Designing a minibinder for a GAF domain protein

The target is a GAF domain-containing protein from the bacterial family Paenibacillaceae, and its sequence here may cover just one domain. The site includes an exposed strand edge and the helices and loops around it.

Target sequence: MKPTSGCYQVMIDQLREQMGYDFVSLAFAESAIKDFVLTWKYASGNLNNRYKRIVLQSGKGVAGIVFKTGSPMLVPRVDEVLQPQEMYNFPILLSERLTSLAALPLYLADRVEGVLLAGYRGEQRMSQEDLLQLYEWLQGQFGDFEIKELIP

Starting 69-residue binder: MLKFYVALRGRGGVIFIPVPFDGAGADLRDPEDYERARREYVEAARRENPEASEEDIRRSVERFLRALR

Predicted starting complex, target first:
């Protein structure tokens, strides 16, 4: 099982710096009594430590939807997608004041076990090409975890 | 209402499916709602992916909806 926790933090710091994101974070799935929950374990560029308190169920929030579906998510502009009152259903967007983001599943074997989120706070617009570039950058970066090809 | 996108690999490339955050109010376990959502997502995906084949669009939408259900 690699990389270690120190490796994850170094990698997301490098990703944030090299790609110019305002925020990068990793969520991982953990077994609960009957289900899986996801929590954000690592962050780079975070405004505070509130991200650590967010707990998501499969299918809920950004990480929960990506975890449940195994499909990368792209939100080119949050204000074009959500009304302000809907933001509270997506707590990472609210706590980190994200205006644009992409999120990708991290696979271990054939299962989604984590989610990487990268986002902006300013006027940048995350494009489809930006998602594909992020996908390409992430290949081979997470030890035994894979960013699997988008297989039909 | 505005939409986010999910990406799935088709045979001819990546298919971007526009998805409303409110789920279009559909209960995907109800067959009538599922079929209505499927048609809606296929039409939106067709518009978003003008060079994609109908088969890629349909398969990608179905894969996404089954996973979301």
């Amino acid at each position: 099982m690699k990389p270690t926790s120190g490796c994850y933090q170094v990698m997301i710091d490098q990703l944030r710096e090299q790609m110019g994101y305002d925020f990068v974070s990793l969520a991982f799935a953990e077994s609960a009594i009957k289900d899986f929950v996801l929590t954000w374990k690592y962050a780079s560029g975070n405004l505070n430590n509130r991200y650590k308190r967010i707990v998501l169920q499969s299918g809920k929030g950004v990480a929960g939807i990506v975890f449940k579906t195994g499909s990368p998510m792209l939100v080119p502009r949050v204000d074009e997608v959500l009304q302000p009152q809907e933001m509270y259903n997506f707590p990472i967007l609210l706590s980190e004041r994200l205006t644009s983001l992409a999120a990708l599943p991290l696979y271990l074997a054939d299962r989604v076990e984590g989610v990487l989120l990268a986002g902006y706070r300013g006027e940048q617009r995350m494009s489809q090409e930006d998602l594909l570039q992020l996908y390409e950058w992430l290949q081979g970066q997470f030890g035994d975890f894979e960013i699997k090809e988008l297989i039909p | 209402m505005l939409k986010f996108y999910v990406a799935l690999r088709g045979r001819g490339g990546v298919i971007f499916i526009p998805v409303p955050f409110d789920g279009a109010g559909a209960d995907l376990r109800d067959p009538e709602d599922y079929e209505r959502a499927r048609r809606e997502y296929v039409e939106a995906a067709r518009r978003e992916n003008p060079e994609a084949s109908e088969e890629d669009i349909r398969r990608s939408v179905e894969r996404f909806l089954r996973a979301l259900r």

The binder's first strand pairs with the target's backbone at Pro72 and Leu74. Its second strand lies against target Gln128, Leu131 and Leu132, and its second helix rests on target Thr69. All structures and outcomes here come from computation, with no laboratory measurement. Each candidate is made from the running best and compared with it.

1. Q: What does L8E, in the binder's first strand, do? A: Predicted affinity is much higher, and this candidate becomes the running best. Leu8 only grazes target Ser71 and Leu150, whereas Glu8 hydrogen-bonds to Ser71. Binder Phe64 also settles against Ser71, though binder Arg9 loses its packing on target Pro152. A carboxylate probably suits the serine hydroxyl better than a hydrocarbon does.

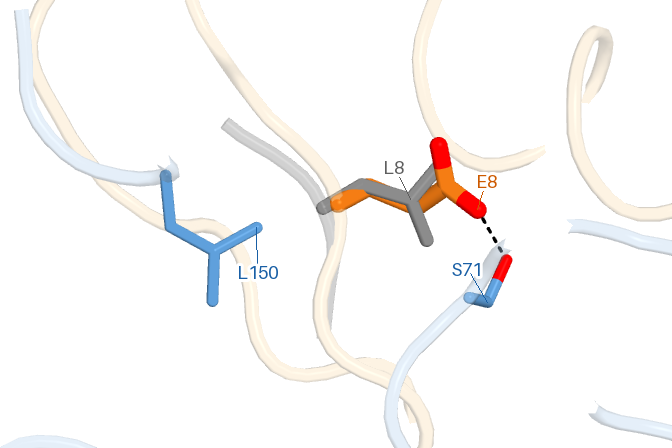
L8E beside target Ser71 and Leu150, with the old side chain gray, the new one orange and target residues blue. These views use one predicted model apiece and draw its polar contacts as dashes; the discussion ignores those that don't recur across predictions.

2. Q: How does A67P+L68E, at the end of the second helix, fare? A: The modelled interaction gets much weaker. Binder Ala67 and Leu68 both pack on target Thr69, and Leu68 makes a backbone hydrogen bond to target Lys68. Neither replacement holds a contact, and the binder docks differently. Proline may disrupt the helix, while glutamate puts charge where nonpolar packing was.

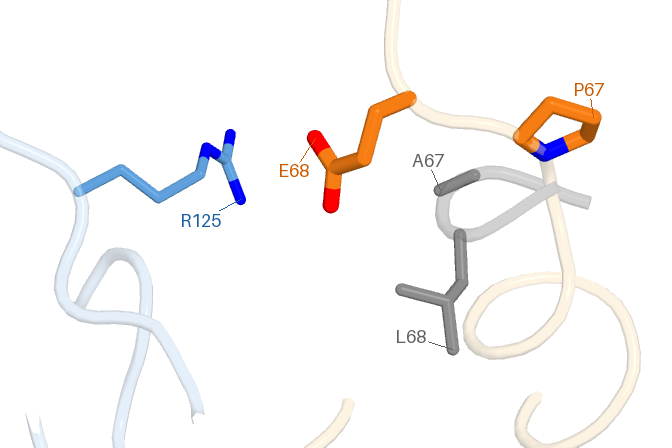
A67P+L68E near target Arg125, with the earlier binder overlaid on the candidate's pose.

3. Q: What comes of K3L in the N-terminal loop? A: Predicted affinity is essentially unchanged, so the running best stays. Binder Lys3 brushes target Pro76 and Val81, and Leu3 merely brushes Glu80 and Val81. A hydrophobic side chain seems to add little when it finds nothing to pack against.

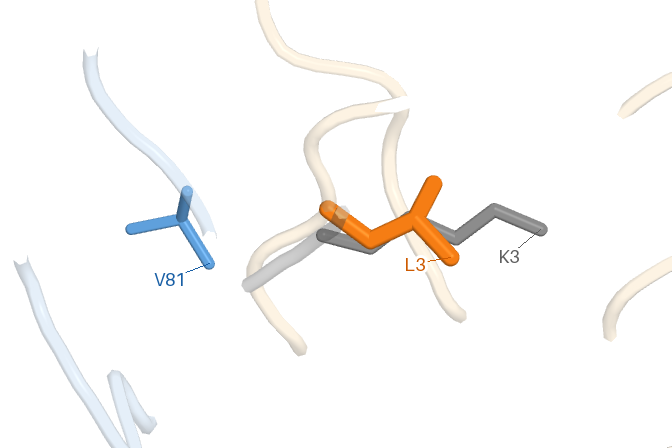
K3L near target Val81.

4. Q: What about F21I+F64H+R69H, in a loop, the second helix and the C-terminus? A: It is strongly disfavored by the calculation, which finds no reliable binding pose. In the running best, binder Phe21 packs on target Leu82 and Phe90, Phe64 covers target Thr69 and Ser71, and Arg69 makes a backbone hydrogen bond to target Lys68. Shrinking one phenylalanine and making the other polar may weaken two anchors together.

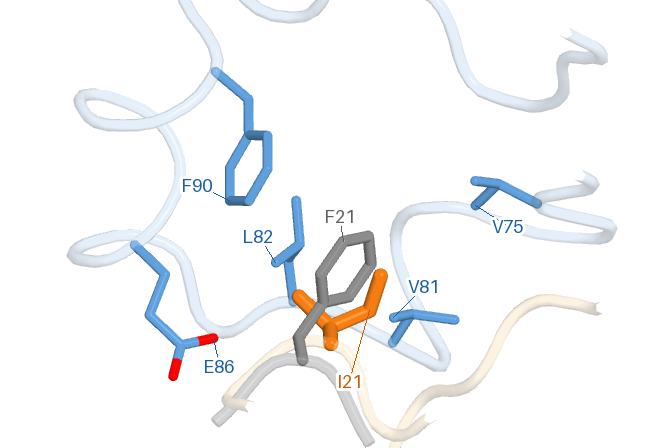
F21I overlaid on the earlier pose, among target Val81, Leu82 and Phe90.

5. Q: What happens with Y5M+E48Q+L68W, spanning the first strand and both helices? A: The predicted effect is neutral, and the edits are not kept. The pose changes, however. Binder Tyr5 packs on target Leu74 and Pro76, while Met5 packs on Ile65, Thr69, Ser71 and Met73. Binder Trp68 lands on target Leu74 and Gln128, far from Leu68's partner Thr69, and Gln48 lacks Glu48's hydrogen bond to Gln128. The new contacts apparently offset the lost ones.

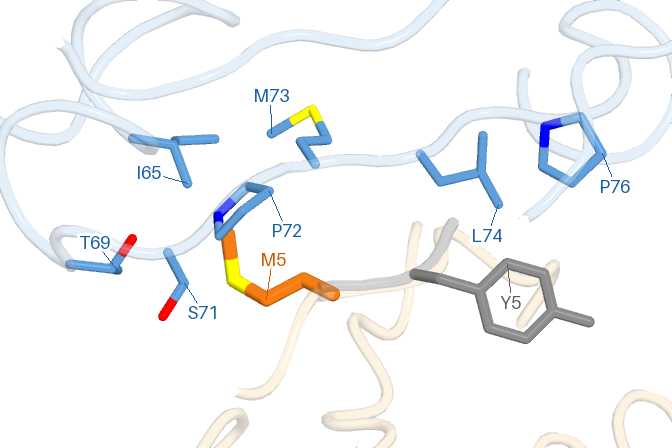
Y5M with target Ile65, Thr69, Met73, Leu74 and Pro76.

6. Q: How does E8S+R9I+E48P, in the first strand and first helix, compare? A: It is expected to reduce affinity. Binder Ser8 loses the hydrogen bond to target Ser71, perhaps for lack of reach, and Pro48 loses the one to target Gln128. Binder Ile9 improves on Arg9's light touch, packing on target Tyr135 and pairing with the Leu150 backbone. That seems too little compensation.

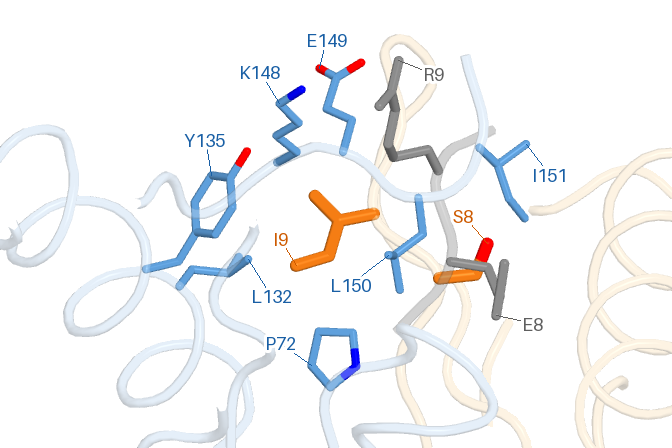
E8S+R9I with target Pro72, Tyr135, Leu150 and Ile151.

7. Q: What follows from Y5W+F16L+E48R, in both strands and the first helix? A: Predicted affinity is far lower, and no dependable pose emerges. The edits enlarge the binder ring on target Leu74 and Pro76, remove the ring on target Gln128 and Leu131, and reverse the charge of a Gln128 hydrogen-bond partner. Crowding, lost packing or the charge could each contribute.

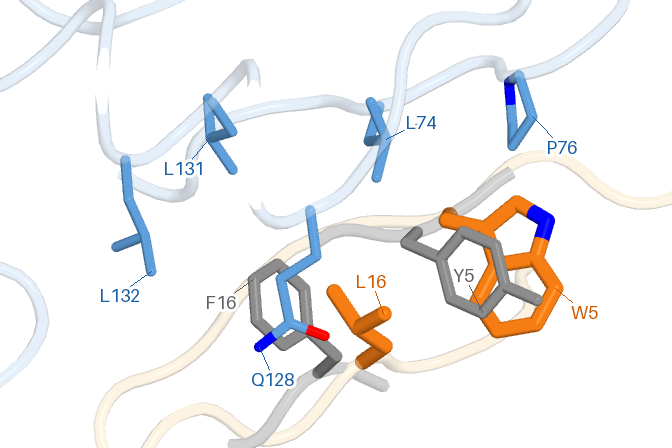
Y5W+F16L with target Leu74, Pro76, Gln128 and Leu131.

8. Q: How about V14F+F21V+F64L, in the second strand, a loop and the second helix? A: The modelled interaction is about as strong as before, and the running best stands. Binder Phe14 trades Val14's contact with target Leu150 for Pro72, Leu132 and Tyr135. Binder Val21 still reaches target Leu82 and Phe90 and adds Glu86, while Leu64 keeps target Thr69 but loses Ser71. Gains and losses may cancel, but a ring appears optional at positions 21 and 64.

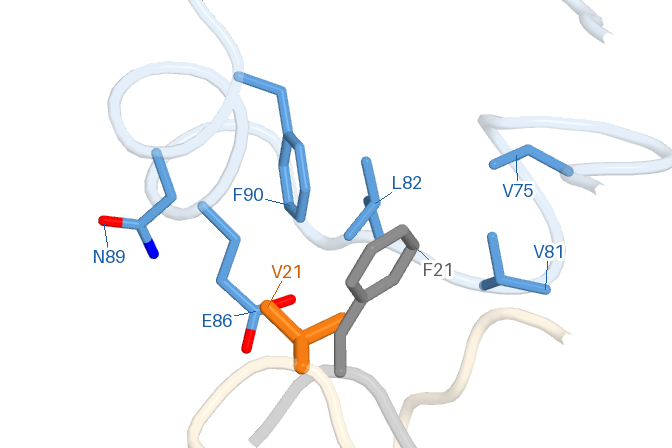
F21V among target Leu82, Glu86 and Phe90.

9. Q: What is the effect of E8L+F21Y, in the first strand and a loop? A: The predicted effect is strongly negative. Binder Tyr21 keeps Phe21's packing on target Leu82 and Phe90 and adds Glu86. Binder Leu8, however, cannot hydrogen-bond to target Ser71, and Phe64 leaves that serine too. Undoing the first candidate's edit is the likelier cause, though tyrosine is not tested alone.

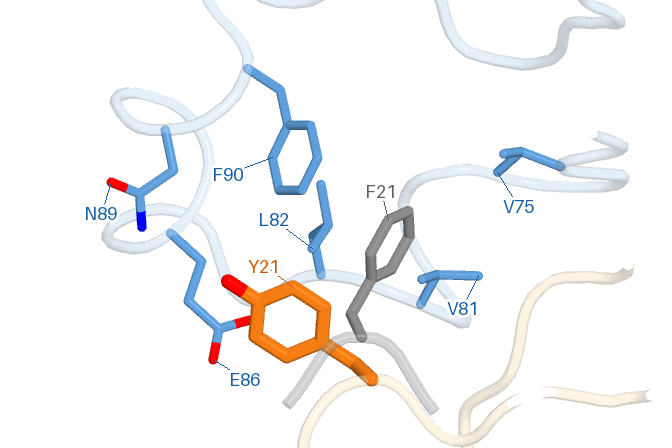
F21Y among target Leu82, Glu86 and Phe90.

10. Q: How does F4Y+R9D+F21R, in two loops and the first strand, turn out? A: The modelled interaction gets far weaker, with no trustworthy pose. Binder Phe4 normally packs on target Met73 and Val75, and Phe21 on Leu82 and Phe90. A hydroxyl and a positive charge plausibly fit these greasy surfaces poorly. Binder Asp9 might also be repelled by target Glu149, which Arg9 skims.

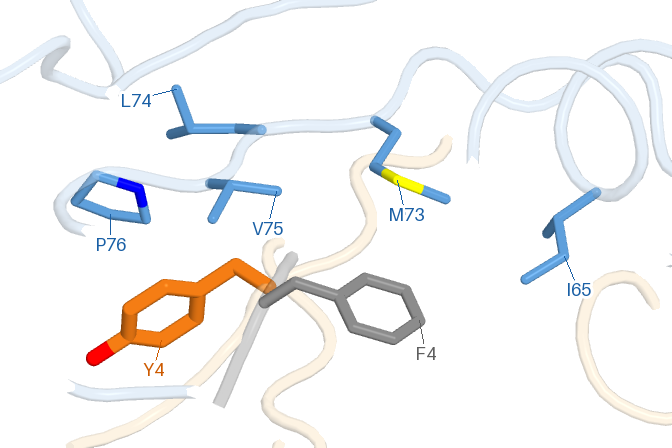
F4Y overlaid on the earlier pose, beside target Ile65, Met73 and Val75.

11. Q: What does R9A+F16W, one edit in each strand, bring? A: It is expected to enhance affinity, and both edits enter the running best. Binder Ala9 packs on target Leu150, which Arg9 hardly touches. Binder Trp16 keeps Phe16's packing on target Gln128 and Leu131, extends to Leu132, and hydrogen-bonds to Gln128. Indole's broad face and NH group seem suited to this mixed surface, although either edit could supply the gain.

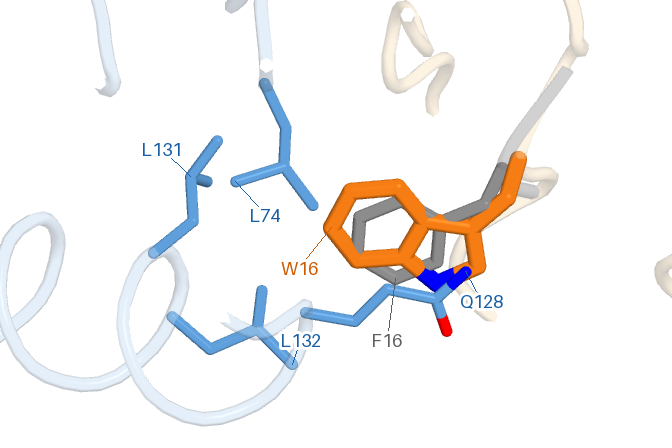
F16W against target Gln128, Leu131 and Leu132.

12. Q: What does L2Q, near the N-terminus, do? A: Predicted affinity stays level, and leucine is retained. Binder Gln2 packs on target Glu80 just as Leu2 does. Small additions elsewhere, binder Phe4 on target Val81 and Phe21 on Glu86, bring no clear benefit. This peripheral position seems to tolerate polar and nonpolar side chains.

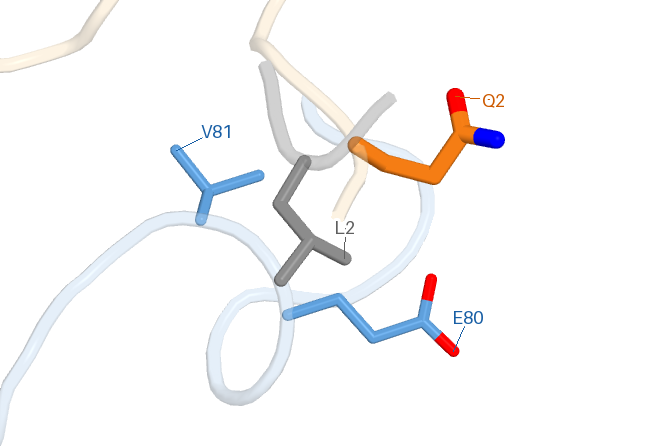
L2Q beside target Glu80 and Val81.

13. Q: What happens with E8L alone, in the first strand? A: Predicted affinity is much lower. Binder Leu8 gives up the hydrogen bond to target Ser71. Binder Arg63 also loses its hydrogen bonds to Ser71 and the Thr69 backbone, and Phe64 loses its packing on Ser71. This single edit suggests that Glu8 both binds the target and helps position the second helix.

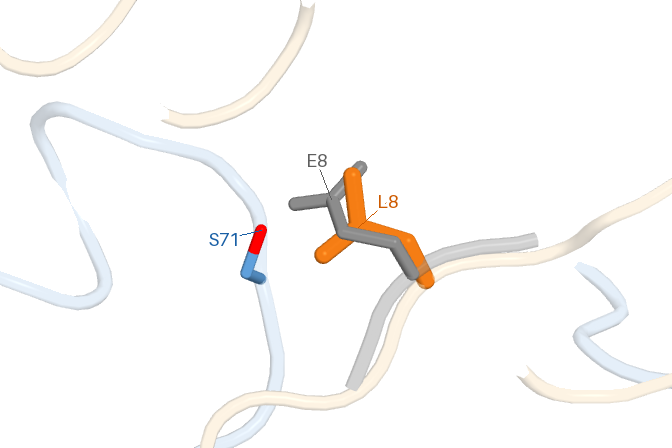
E8L beside target Ser71.

14. Q: How does G10A, in the loop between the strands, fare? A: The calculation shows no real preference, so glycine stays. Binder Gly10 and Ala10 both only skim target Leu150 and Pro152. The added methyl group makes no new packing.

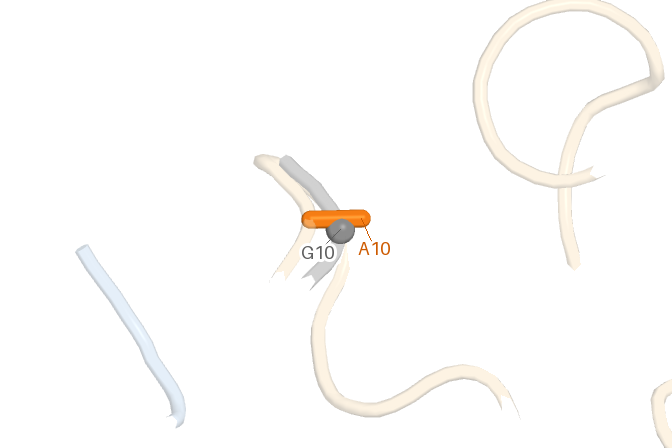
G10A, with no target residue close enough to draw.

15. Q: What comes of Y5E+A9R+G23Q, in the first strand and a loop? A: It is heavily disfavored by the calculation. Binder Glu5 keeps the backbone pairing and packing with target Leu74 and hydrogen-bonds to Gln128, but loses Tyr5's contact with Pro76. Binder Arg9 packs on target Leu150 as Ala9 does, and position 23 has no lasting contact either way. Swapping a ring for a charge beside Leu74 may be costly, but the contacts do not fully explain so large a drop.

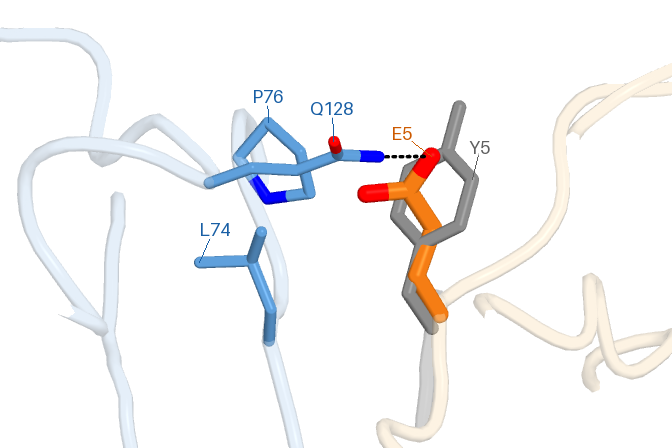
Y5E with target Leu74, Pro76 and Gln128.

16. Q: What about F4I+G12D+F21M, all in loops? A: The predicted effect is positive, and all three edits are carried forward. Binder Phe4 packs only on target Met73, whereas Ile4 also reaches Val75, Val81 and Leu82. Binder Met21 keeps target Phe90 and shifts from Val81 and Leu82 to Ile65 and Met73. Position 12 makes no stable contact before or after. The two aliphatic side chains may share this hydrophobic patch better than two rigid rings, though no edit is isolated.

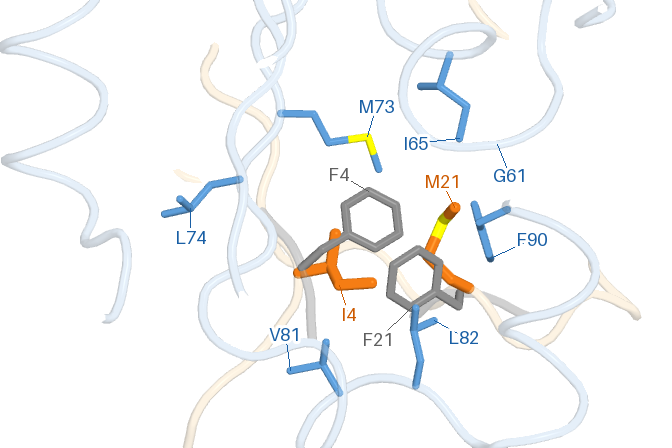
F4I+F21M among target Ile65, Met73, Val81, Leu82 and Phe90.

The best design overall is candidate 16, carrying F4I+L8E+R9A+G12D+F16W+F21M. Its modelled interface is confident, and its predicted affinity is far higher than the starting design's.

Final sequence: MLKIYVAEAGRDGVIWIPVPMDGAGADLRDPEDYERARREYVEAARRENPEASEEDIRRSVERFLRALR

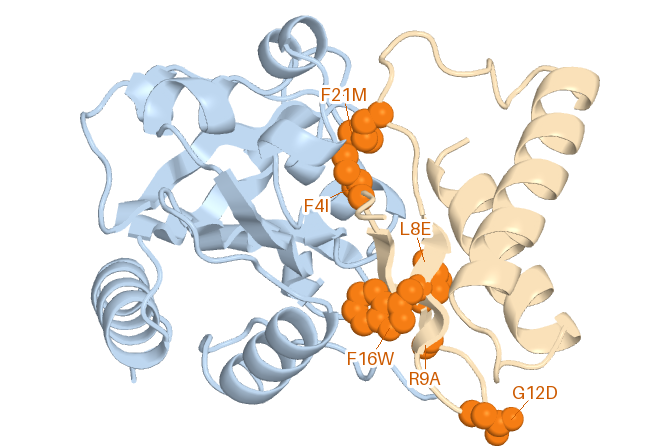
The final complex, with the target pale blue, the binder pale orange and side chains that differ from the start as orange spheres.

The predictions favor a binder that pairs a strand with target Pro72 and Leu74 and places glutamate at position 8 to hydrogen-bond with Ser71. That glutamate has the clearest support, since single edits test it in both directions. Around it, the favored design has binder Arg63 hydrogen-bonding to Ser71, and nonpolar residues at 64, 67 and 68 covering target Thr69.

Evidence from combined edits favors aliphatic side chains at binder positions 4 and 21 for the patch around target Met73 and Phe90, alanine at 9 against Leu150, and tryptophan at 16 over Gln128, Leu131 and Leu132. Binder Tyr5 stays on target Leu74 and Pro76, and Glu48 hydrogen-bonds to Gln128. The edits tried at 2, 3 and 10 make little predicted difference.

The calculations argue against leucine at binder position 8. Less certainly, because other edits accompany them, they argue against proline in the helices and charged side chains at 5, 21 or 68.